Nanobody design against a Chloroflexota acyl carrier protein

The starting design is a 122-residue nanobody that sits across a helical face of the target, an acyl carrier protein from Chloroflexota, and reaches into the neighbouring loops.

Target sequence: MSVSPSVEETVKKIVMRIVRKKEDEYSPNATFEDMKADSLDIVQILVAVEDTYDIEIPDEDLEDVTDMESFVTVIERIIAEKE

Starting nanobody: DVQLVESGGGSVQAGGSLRLSCAASGRTSGRYLIAWFRQAPGKEREFVVAIVPALGIASYADSVKGRFTISVDNAKDTVYLQMNSLKPEDTAVYYCAAKRYGRGGVGEYQYWGLGTQVTVSS

Predicted starting complex, target first:
């Protein structure tokens, strides 16, 4: 079975590593503020996600992001549009 | 390229408030971290606050936490710095700055406004 991690799994690993929390503290309903991410953490998260998937996330799409679930959804959409 | 224009500087008594604006224009592609820096005479330029405009998430220097609040109006491409409980040591030229980040890493602050003077009297 050839298994690639889901976008959610990948985003979870990136986010939790950068905010320095254990992965079991992740929640789809958590906001970046709930996880105590500051602007420098956000910069690193976005760079890592964009490098991982070779995508560019437009600012207007980020303006719709409120929690981890919506962040993952935006990323999934952009990946799908790339293909 | 991004052009940054600050406004809202002035003179106030200690304990007073000012609101600075930074209008951004000329955006093309990419994402920018927007920041305020300040420089008092004879001192090095110091970081005050940065914000990710699309998400409204900020980082503040310890010296201004609880007194300064950054916000963004993305419809106007404008960042605001509300400065409350001002002290004489906040006296400085305040600069708006921007740096790109995205795929391939984080840049340095390459875009700077000309600055706006803030003077706080005892």

Numbering runs sequentially along each chain, without an antibody numbering scheme. All structures, and all verdicts on whether a change helps or harms binding, are computed rather than measured.

In CDR1, binder R31 forms a salt bridge with target E50, lies against target L46 and hydrogen bonds to the backbone of target I57. In CDR2, binder V52, A54, L55 and I57 cover a patch that includes target F32, I42, L62 and V65, while binder S59 hydrogen bonds to target S39. Binder L33, Y101 and V106 surround target V43. At the acidic edge of the site, CDR3 residue R103 pairs with target D54 and E56, and the backbone of binder G104 bonds to target D51.

Each candidate is compared with the parent sequence, meaning the best design so far.

Candidate 1. With R31L, the binder is predicted to bind the target far less readily. The arginine's salt bridge to target E50, its bond to the target I57 backbone and its contact with target L46 all go, and leucine only grazes target D59. A short, uncharged side chain appears ill suited to this acidic spot.

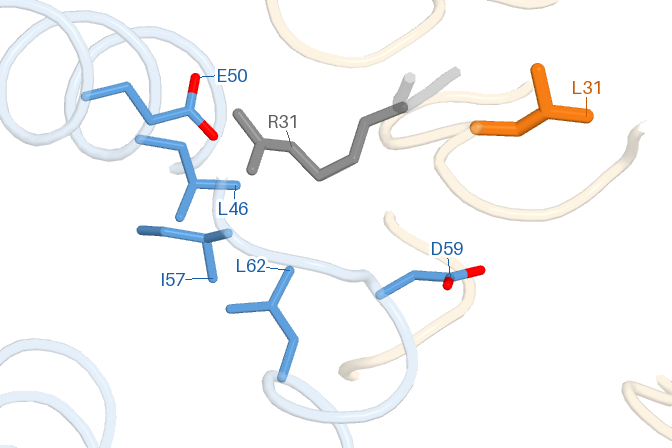
R31L near target L46, E50 and I57, with the old side chain in gray, the new one in orange and target residues in blue. These views use one predicted model apiece and draw its polar contacts as dashes; the text counts only contacts that most of the models share.

Candidate 2. Carrying I57Y and A58Y, the binder is probably weaker than the parent sequence. Y57 keeps the isoleucine's partners, target F32, D38 and I42, and adds others, including a bond to the target A37 backbone. Y58 hardly reaches the target. Binder R31, A54 and L55 each lose a hydrophobic contact, so the added bulk may unsettle the neighbours, though neither change is tested alone.

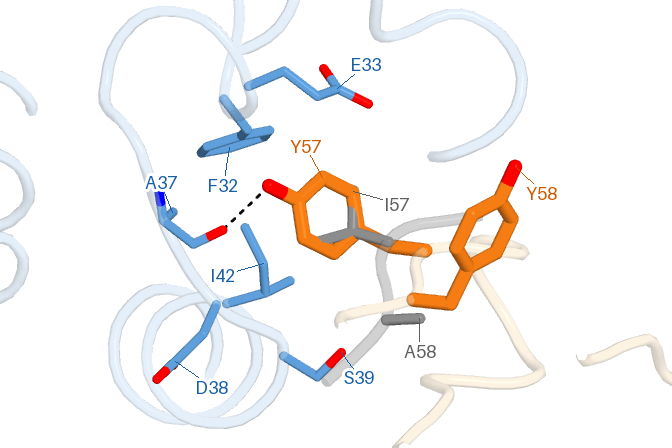
I57Y and A58Y beside target F32, A37, D38 and I42.

Candidate 3. If the binder takes on I57V and Y101V, its engagement with the target will likely be severely impaired. No reliable pose emerges. Both changes shrink side chains that rest on hydrophobic surface, binder I57 on target F32 and I42 and binder Y101 on target V43 and L46, and either could be responsible.

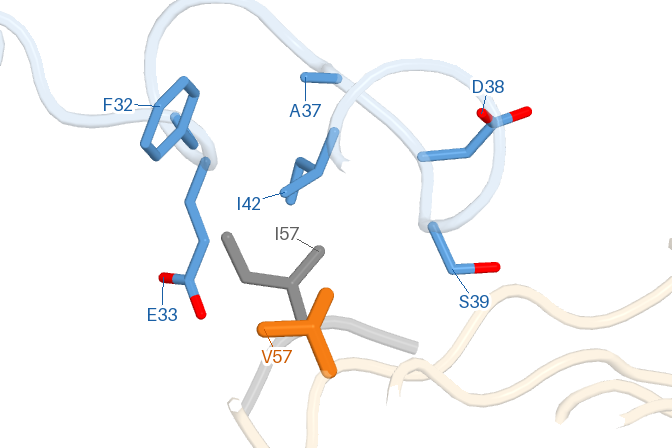
I57V beside target F32, D38 and I42.

Candidate 4. Under A50P and S59Y, predicted affinity falls steeply, and the binder cannot be placed with confidence. Tyrosine may be too large for the serine's place against target D38 and S39. Proline, replacing an alanine that only brushes target S39, could also distort the start of CDR2.

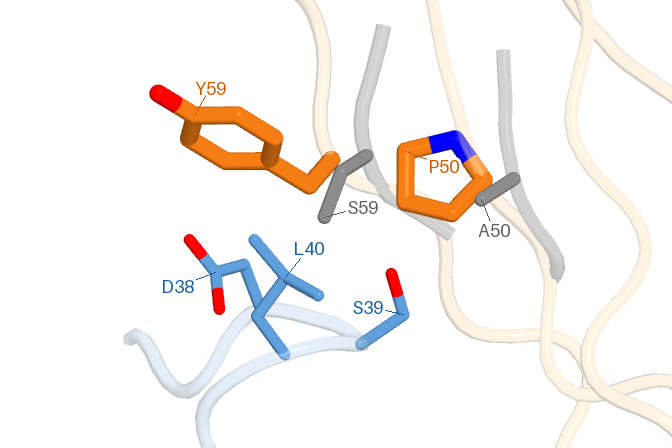
S59Y and A50P near target D38, S39 and L40.

Candidate 5. With R31Y and A50G, the binder is expected to bind much less readily, and its pose is uncertain. Tyrosine cannot replace the arginine's charge opposite target E50, and glycine may loosen CDR2. The result agrees with candidate 1, but the two effects cannot be separated.

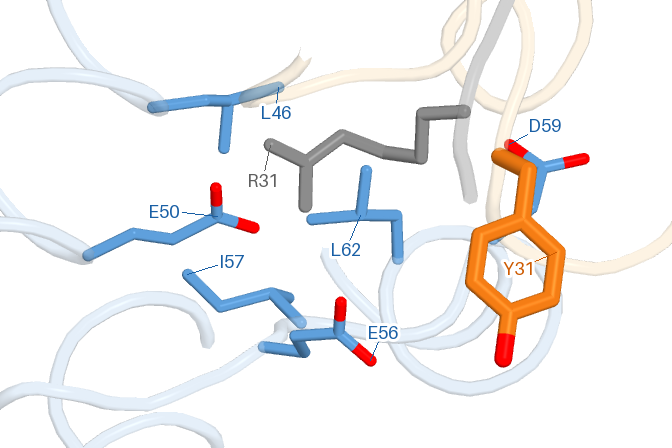
R31Y near target L46, E50 and I57.

Candidate 6. Carrying A54S and G104K, the binder is probably a weaker one. S54 keeps the alanine's contacts with target D59 and L62 and adds a hydrogen bond to that aspartate. K104 loses the glycine's backbone bond to target D51 and finds no lasting partner, despite the acids nearby. Binder R31 and R103 also lose hydrogen bonds. This suggests a disturbed CDR3, although the serine may contribute.

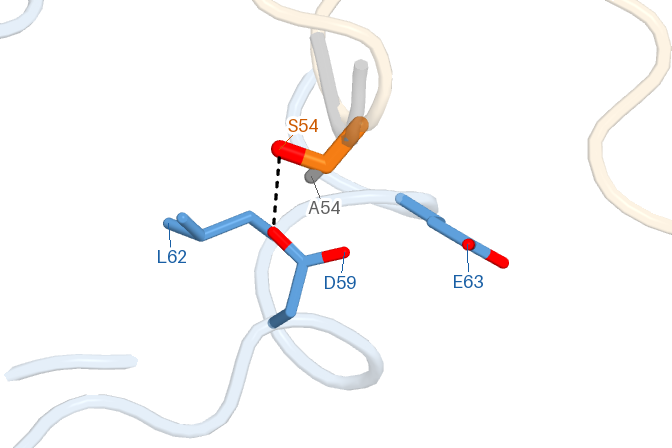
A54S beside target D59, L62 and E63.

Candidate 7. If the binder takes on R31P, its engagement will likely be greatly impaired. Proline only skims target E50, I57 and D59, keeping none of the arginine's bonds, and binder R103 loses its salt bridge to target E56. As with leucine, the missing charge and reach are a plausible cause.

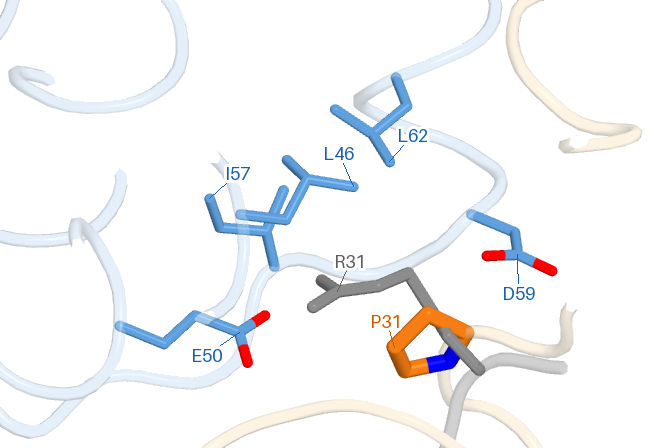
R31P near target E50, I57 and D59.

Candidate 8. Under S59N, predicted affinity moves upward. Asparagine still lies against target D38 but gives up the serine's hydrogen bonds to target S39, while binder R103 gains packing against target E56. These contacts do not readily explain the gain. S59N is carried forward into the parent sequence.

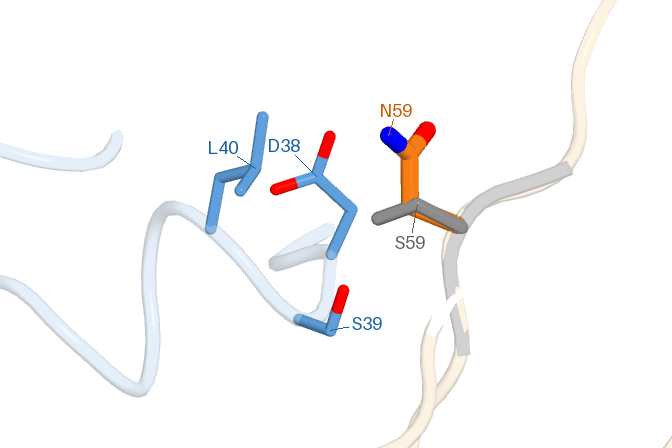
S59N beside target D38, S39 and L40.

Candidate 9. With A54M and R103Q, the binder is predicted to bind far less readily, and no dependable pose is found. Glutamine cannot make the arginine's salt bridges to target D54 and E56, and methionine may crowd target D59 and L62, where alanine fits. Either could account for the loss.

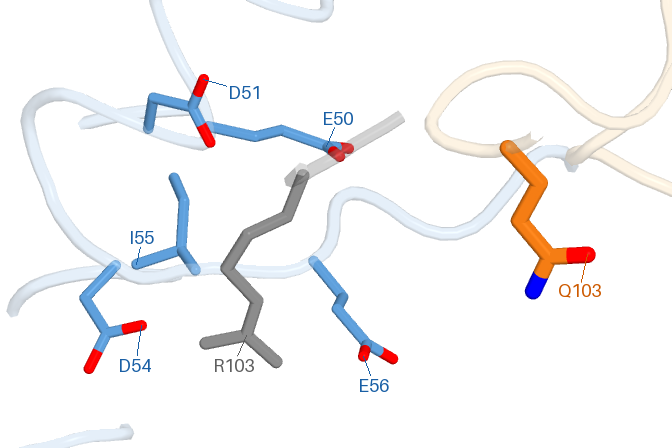
R103Q, laid onto the parent sequence's pose, near target E50, D54 and E56.

Candidate 10. Carrying I57T, the binder is probably much weaker. Isoleucine touches target F32, D38 and I42, whereas threonine keeps only target I42, and binder L55 and R31 lose packing too. This single change suggests that the patch needs a larger, more hydrophobic side chain than threonine.

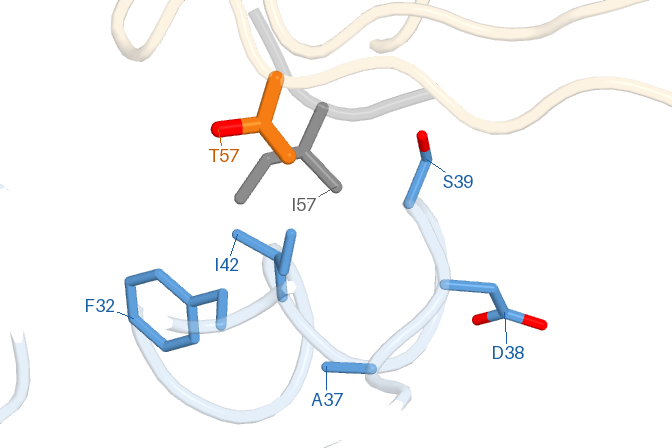
I57T beside target F32, D38 and I42.

Candidate 11. If the binder takes on G30T and L55W, its engagement will likely suffer badly. T30, like the glycine, is at the margin of target D59. W55 keeps the leucine's partners, extends to target L46 and F71, and bonds to the backbones of target L62 and V65, while binder A54 loses target D59. The richer contacts do not explain the drop; strain from either change is possible.

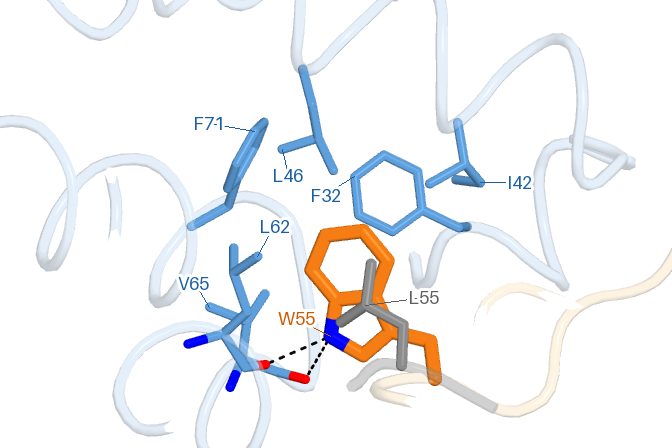
L55W among target F32, I42, L46, L62, V65 and F71.

Candidate 12. Under G104P, predicted affinity drops sharply, and the complex has no trustworthy pose. Glycine bonds to target D51 through its backbone. Proline has no backbone NH and allows few conformations, so it probably disrupts that bond or the shape of the loop.

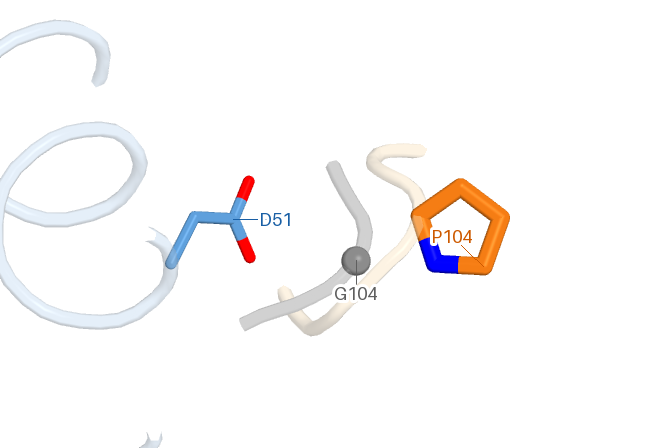
G104P, laid onto the parent sequence's pose, next to target D51.

Candidate 13. With N59Q, the binder is expected to bind far less readily. Glutamine keeps the contact with target D38 and adds a hydrogen bond to target S39, but binder R103 loses its hold on target E56 and on the target D54 backbone. The longer side chain may shift the binder at the expense of CDR3.

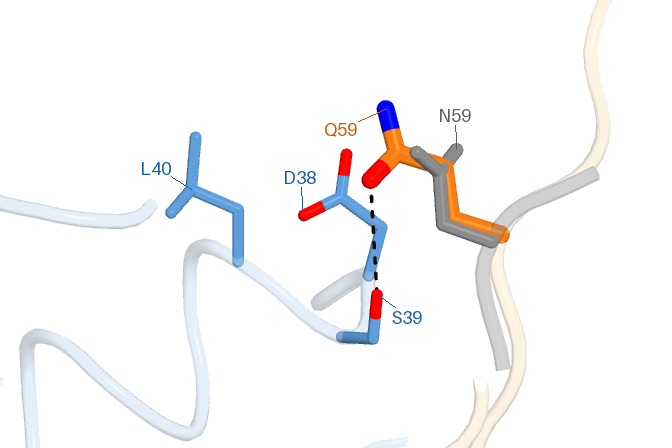
N59Q beside target D38, S39 and L40.

Candidate 14. Carrying V52G and A54G, the binder is probably far weaker, with no well-defined pose. The glycines remove the valine's packing on target S39 and I42 and the alanine's on target D59 and L62. They may also leave CDR2 too flexible, and their separate shares are unknown.

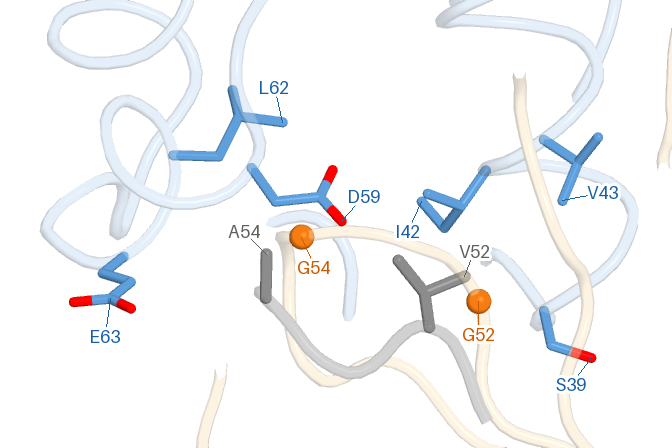
V52G and A54G near target S39, I42, D59 and L62.

Candidate 15. If the binder takes on Y101F, its engagement will likely be heavily impaired. In the parent sequence, tyrosine spans target V43, L46 and V47, but phenylalanine keeps only target V43. Binder R103 loses bonds to target D54 and E56, and framework residue N74 loses its bond to target E63. The hydroxyl may help position the ring and loop, though it shows no hydrogen bond to the target.

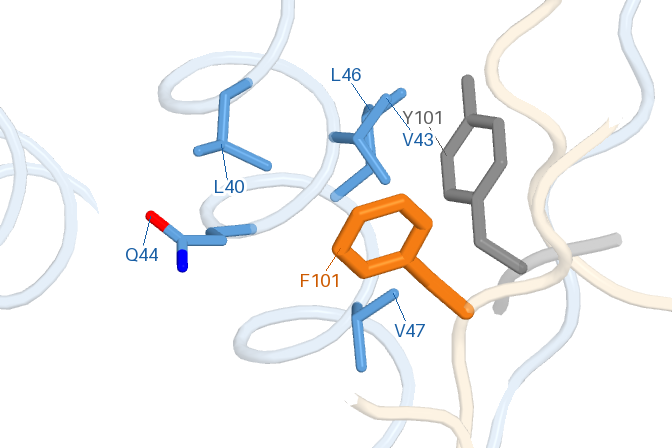
Y101F beside target V43, L46 and V47.

Candidate 16. Under A58L and G102V, predicted affinity falls a long way, and the pose is unresolved. Binder A58 makes only glancing contact with target D38 and S39, as does binder G102 with target V47 and E50. Lost contacts therefore explain little, and crowding or altered loop shape is more plausible.

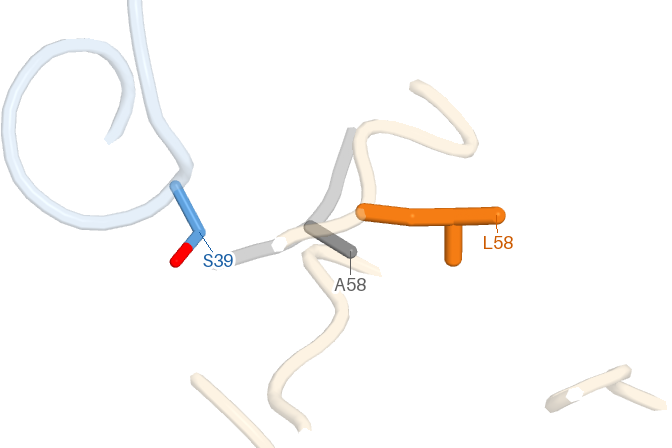
A58L near target S39.

Candidate 17. With G102V and V106Y, the binder is predicted to bind much less readily. V102 only grazes target E50, and Y106 rests on target V43 as the valine does. Binder R103 gains a salt bridge to target D51 but loses target E56 and its bond to the target D54 backbone. CDR3 seems to rearrange, through either change or both.

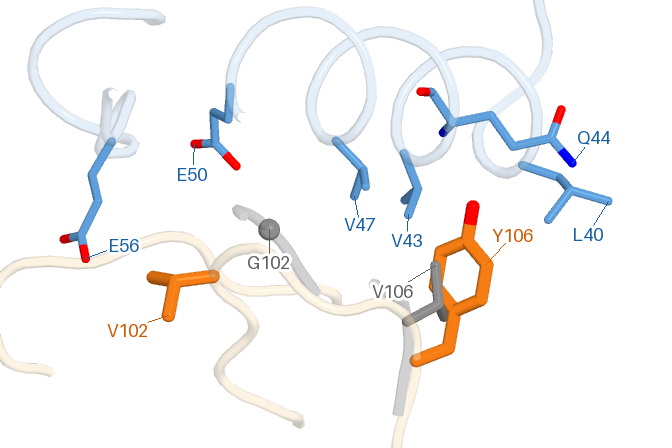
G102V and V106Y near target V43, V47 and E50.

Candidate 18. Carrying G105R, the binder is probably far weaker. The glycine sits just within reach of target V47, and arginine makes no stable contact. Binder R103 again loses bonds to target D54 and E56, and binder I57 leaves target F32. The loop appears to depend on glycine here more than it benefits from extra charge.

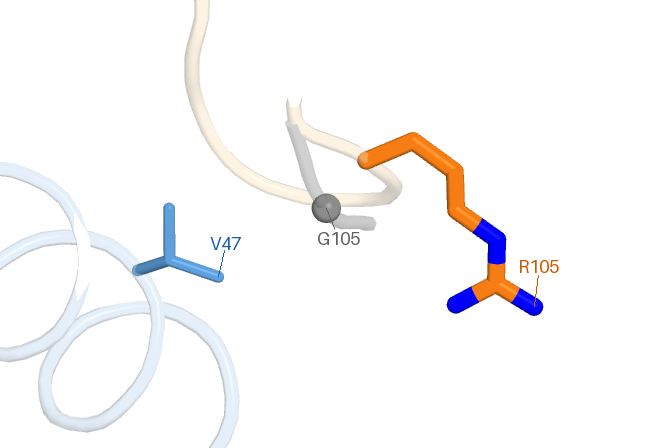
G105R near target V47.

Candidate 19. If the binder takes on R31K and N59S, its engagement will likely be enhanced. Lysine keeps the salt bridge to target E50 and the contact with target L46, while dropping the arginine's contacts with target I57 and D59. The restored serine hydrogen bonds to target S39 again. Both changes are carried forward.

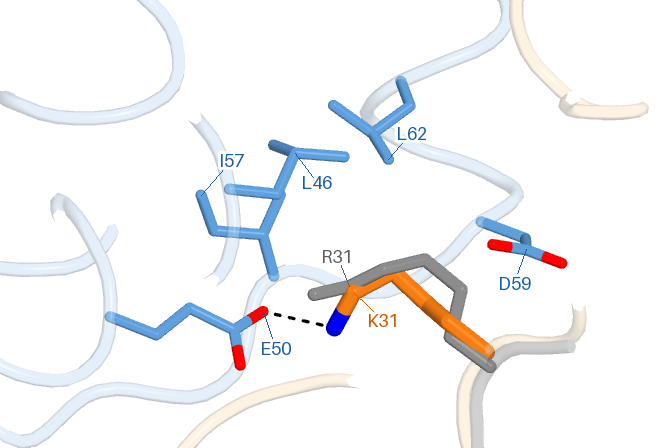
R31K near target L46, E50 and I57.

Candidate 19 is the best design overall. Its sequence is: DVQLVESGGGSVQAGGSLRLSCAASGRTSGKYLIAWFRQAPGKEREFVVAIVPALGIASYADSVKGRFTISVDNAKDTVYLQMNSLKPEDTAVYYCAAKRYGRGGVGEYQYWGLGTQVTVSS

Its modelled interface is confident, and it is predicted to bind better than the starting design. Since position 59 is serine again, R31K is the only difference and accounts for that gain, although the contacts do not show why lysine surpasses arginine. Lysine at 31 is untested with asparagine at 59.

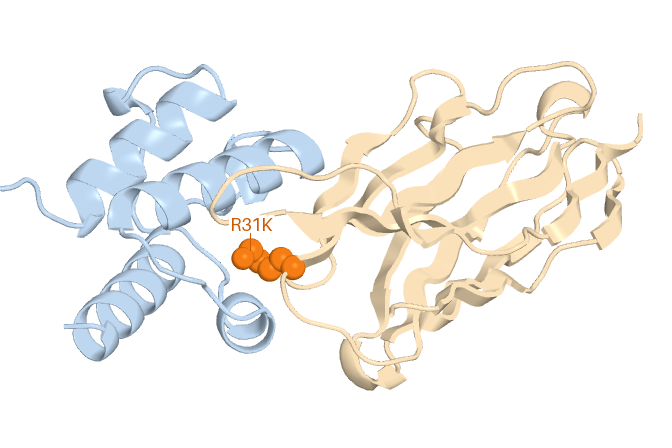
The final complex, with the target in pale blue, the binder in pale orange and the side chain that differs from the start as orange spheres.

The predictions favor a binder that covers this target's hydrophobic surface and meets its acidic edge with well-placed positive charges. Binder position 31 is best served by a long cationic side chain, preferably lysine, facing target E50. Binder R103 pairs with target D54 and E56, and many weaker candidates lose part of that hold, though R103 is never changed alone. On the hydrophobic surface, the favored design keeps V52, A54, L55 and I57 over target F32, I42, L62 and V65, and tyrosine at 101 over target V43, L46 and V47. Binder position 59 suits a small polar residue, serine or asparagine, beside target D38 and S39.

The predictions argue against uncharged residues at binder position 31, threonine at 57, glutamine at 59 and phenylalanine at 101. They also favor keeping the CDR3 glycines at 104 and 105, and less certainly at 102. Added bulk in CDR2 or added charge in CDR3 brings no predicted gain in these candidates, even where it creates new contacts.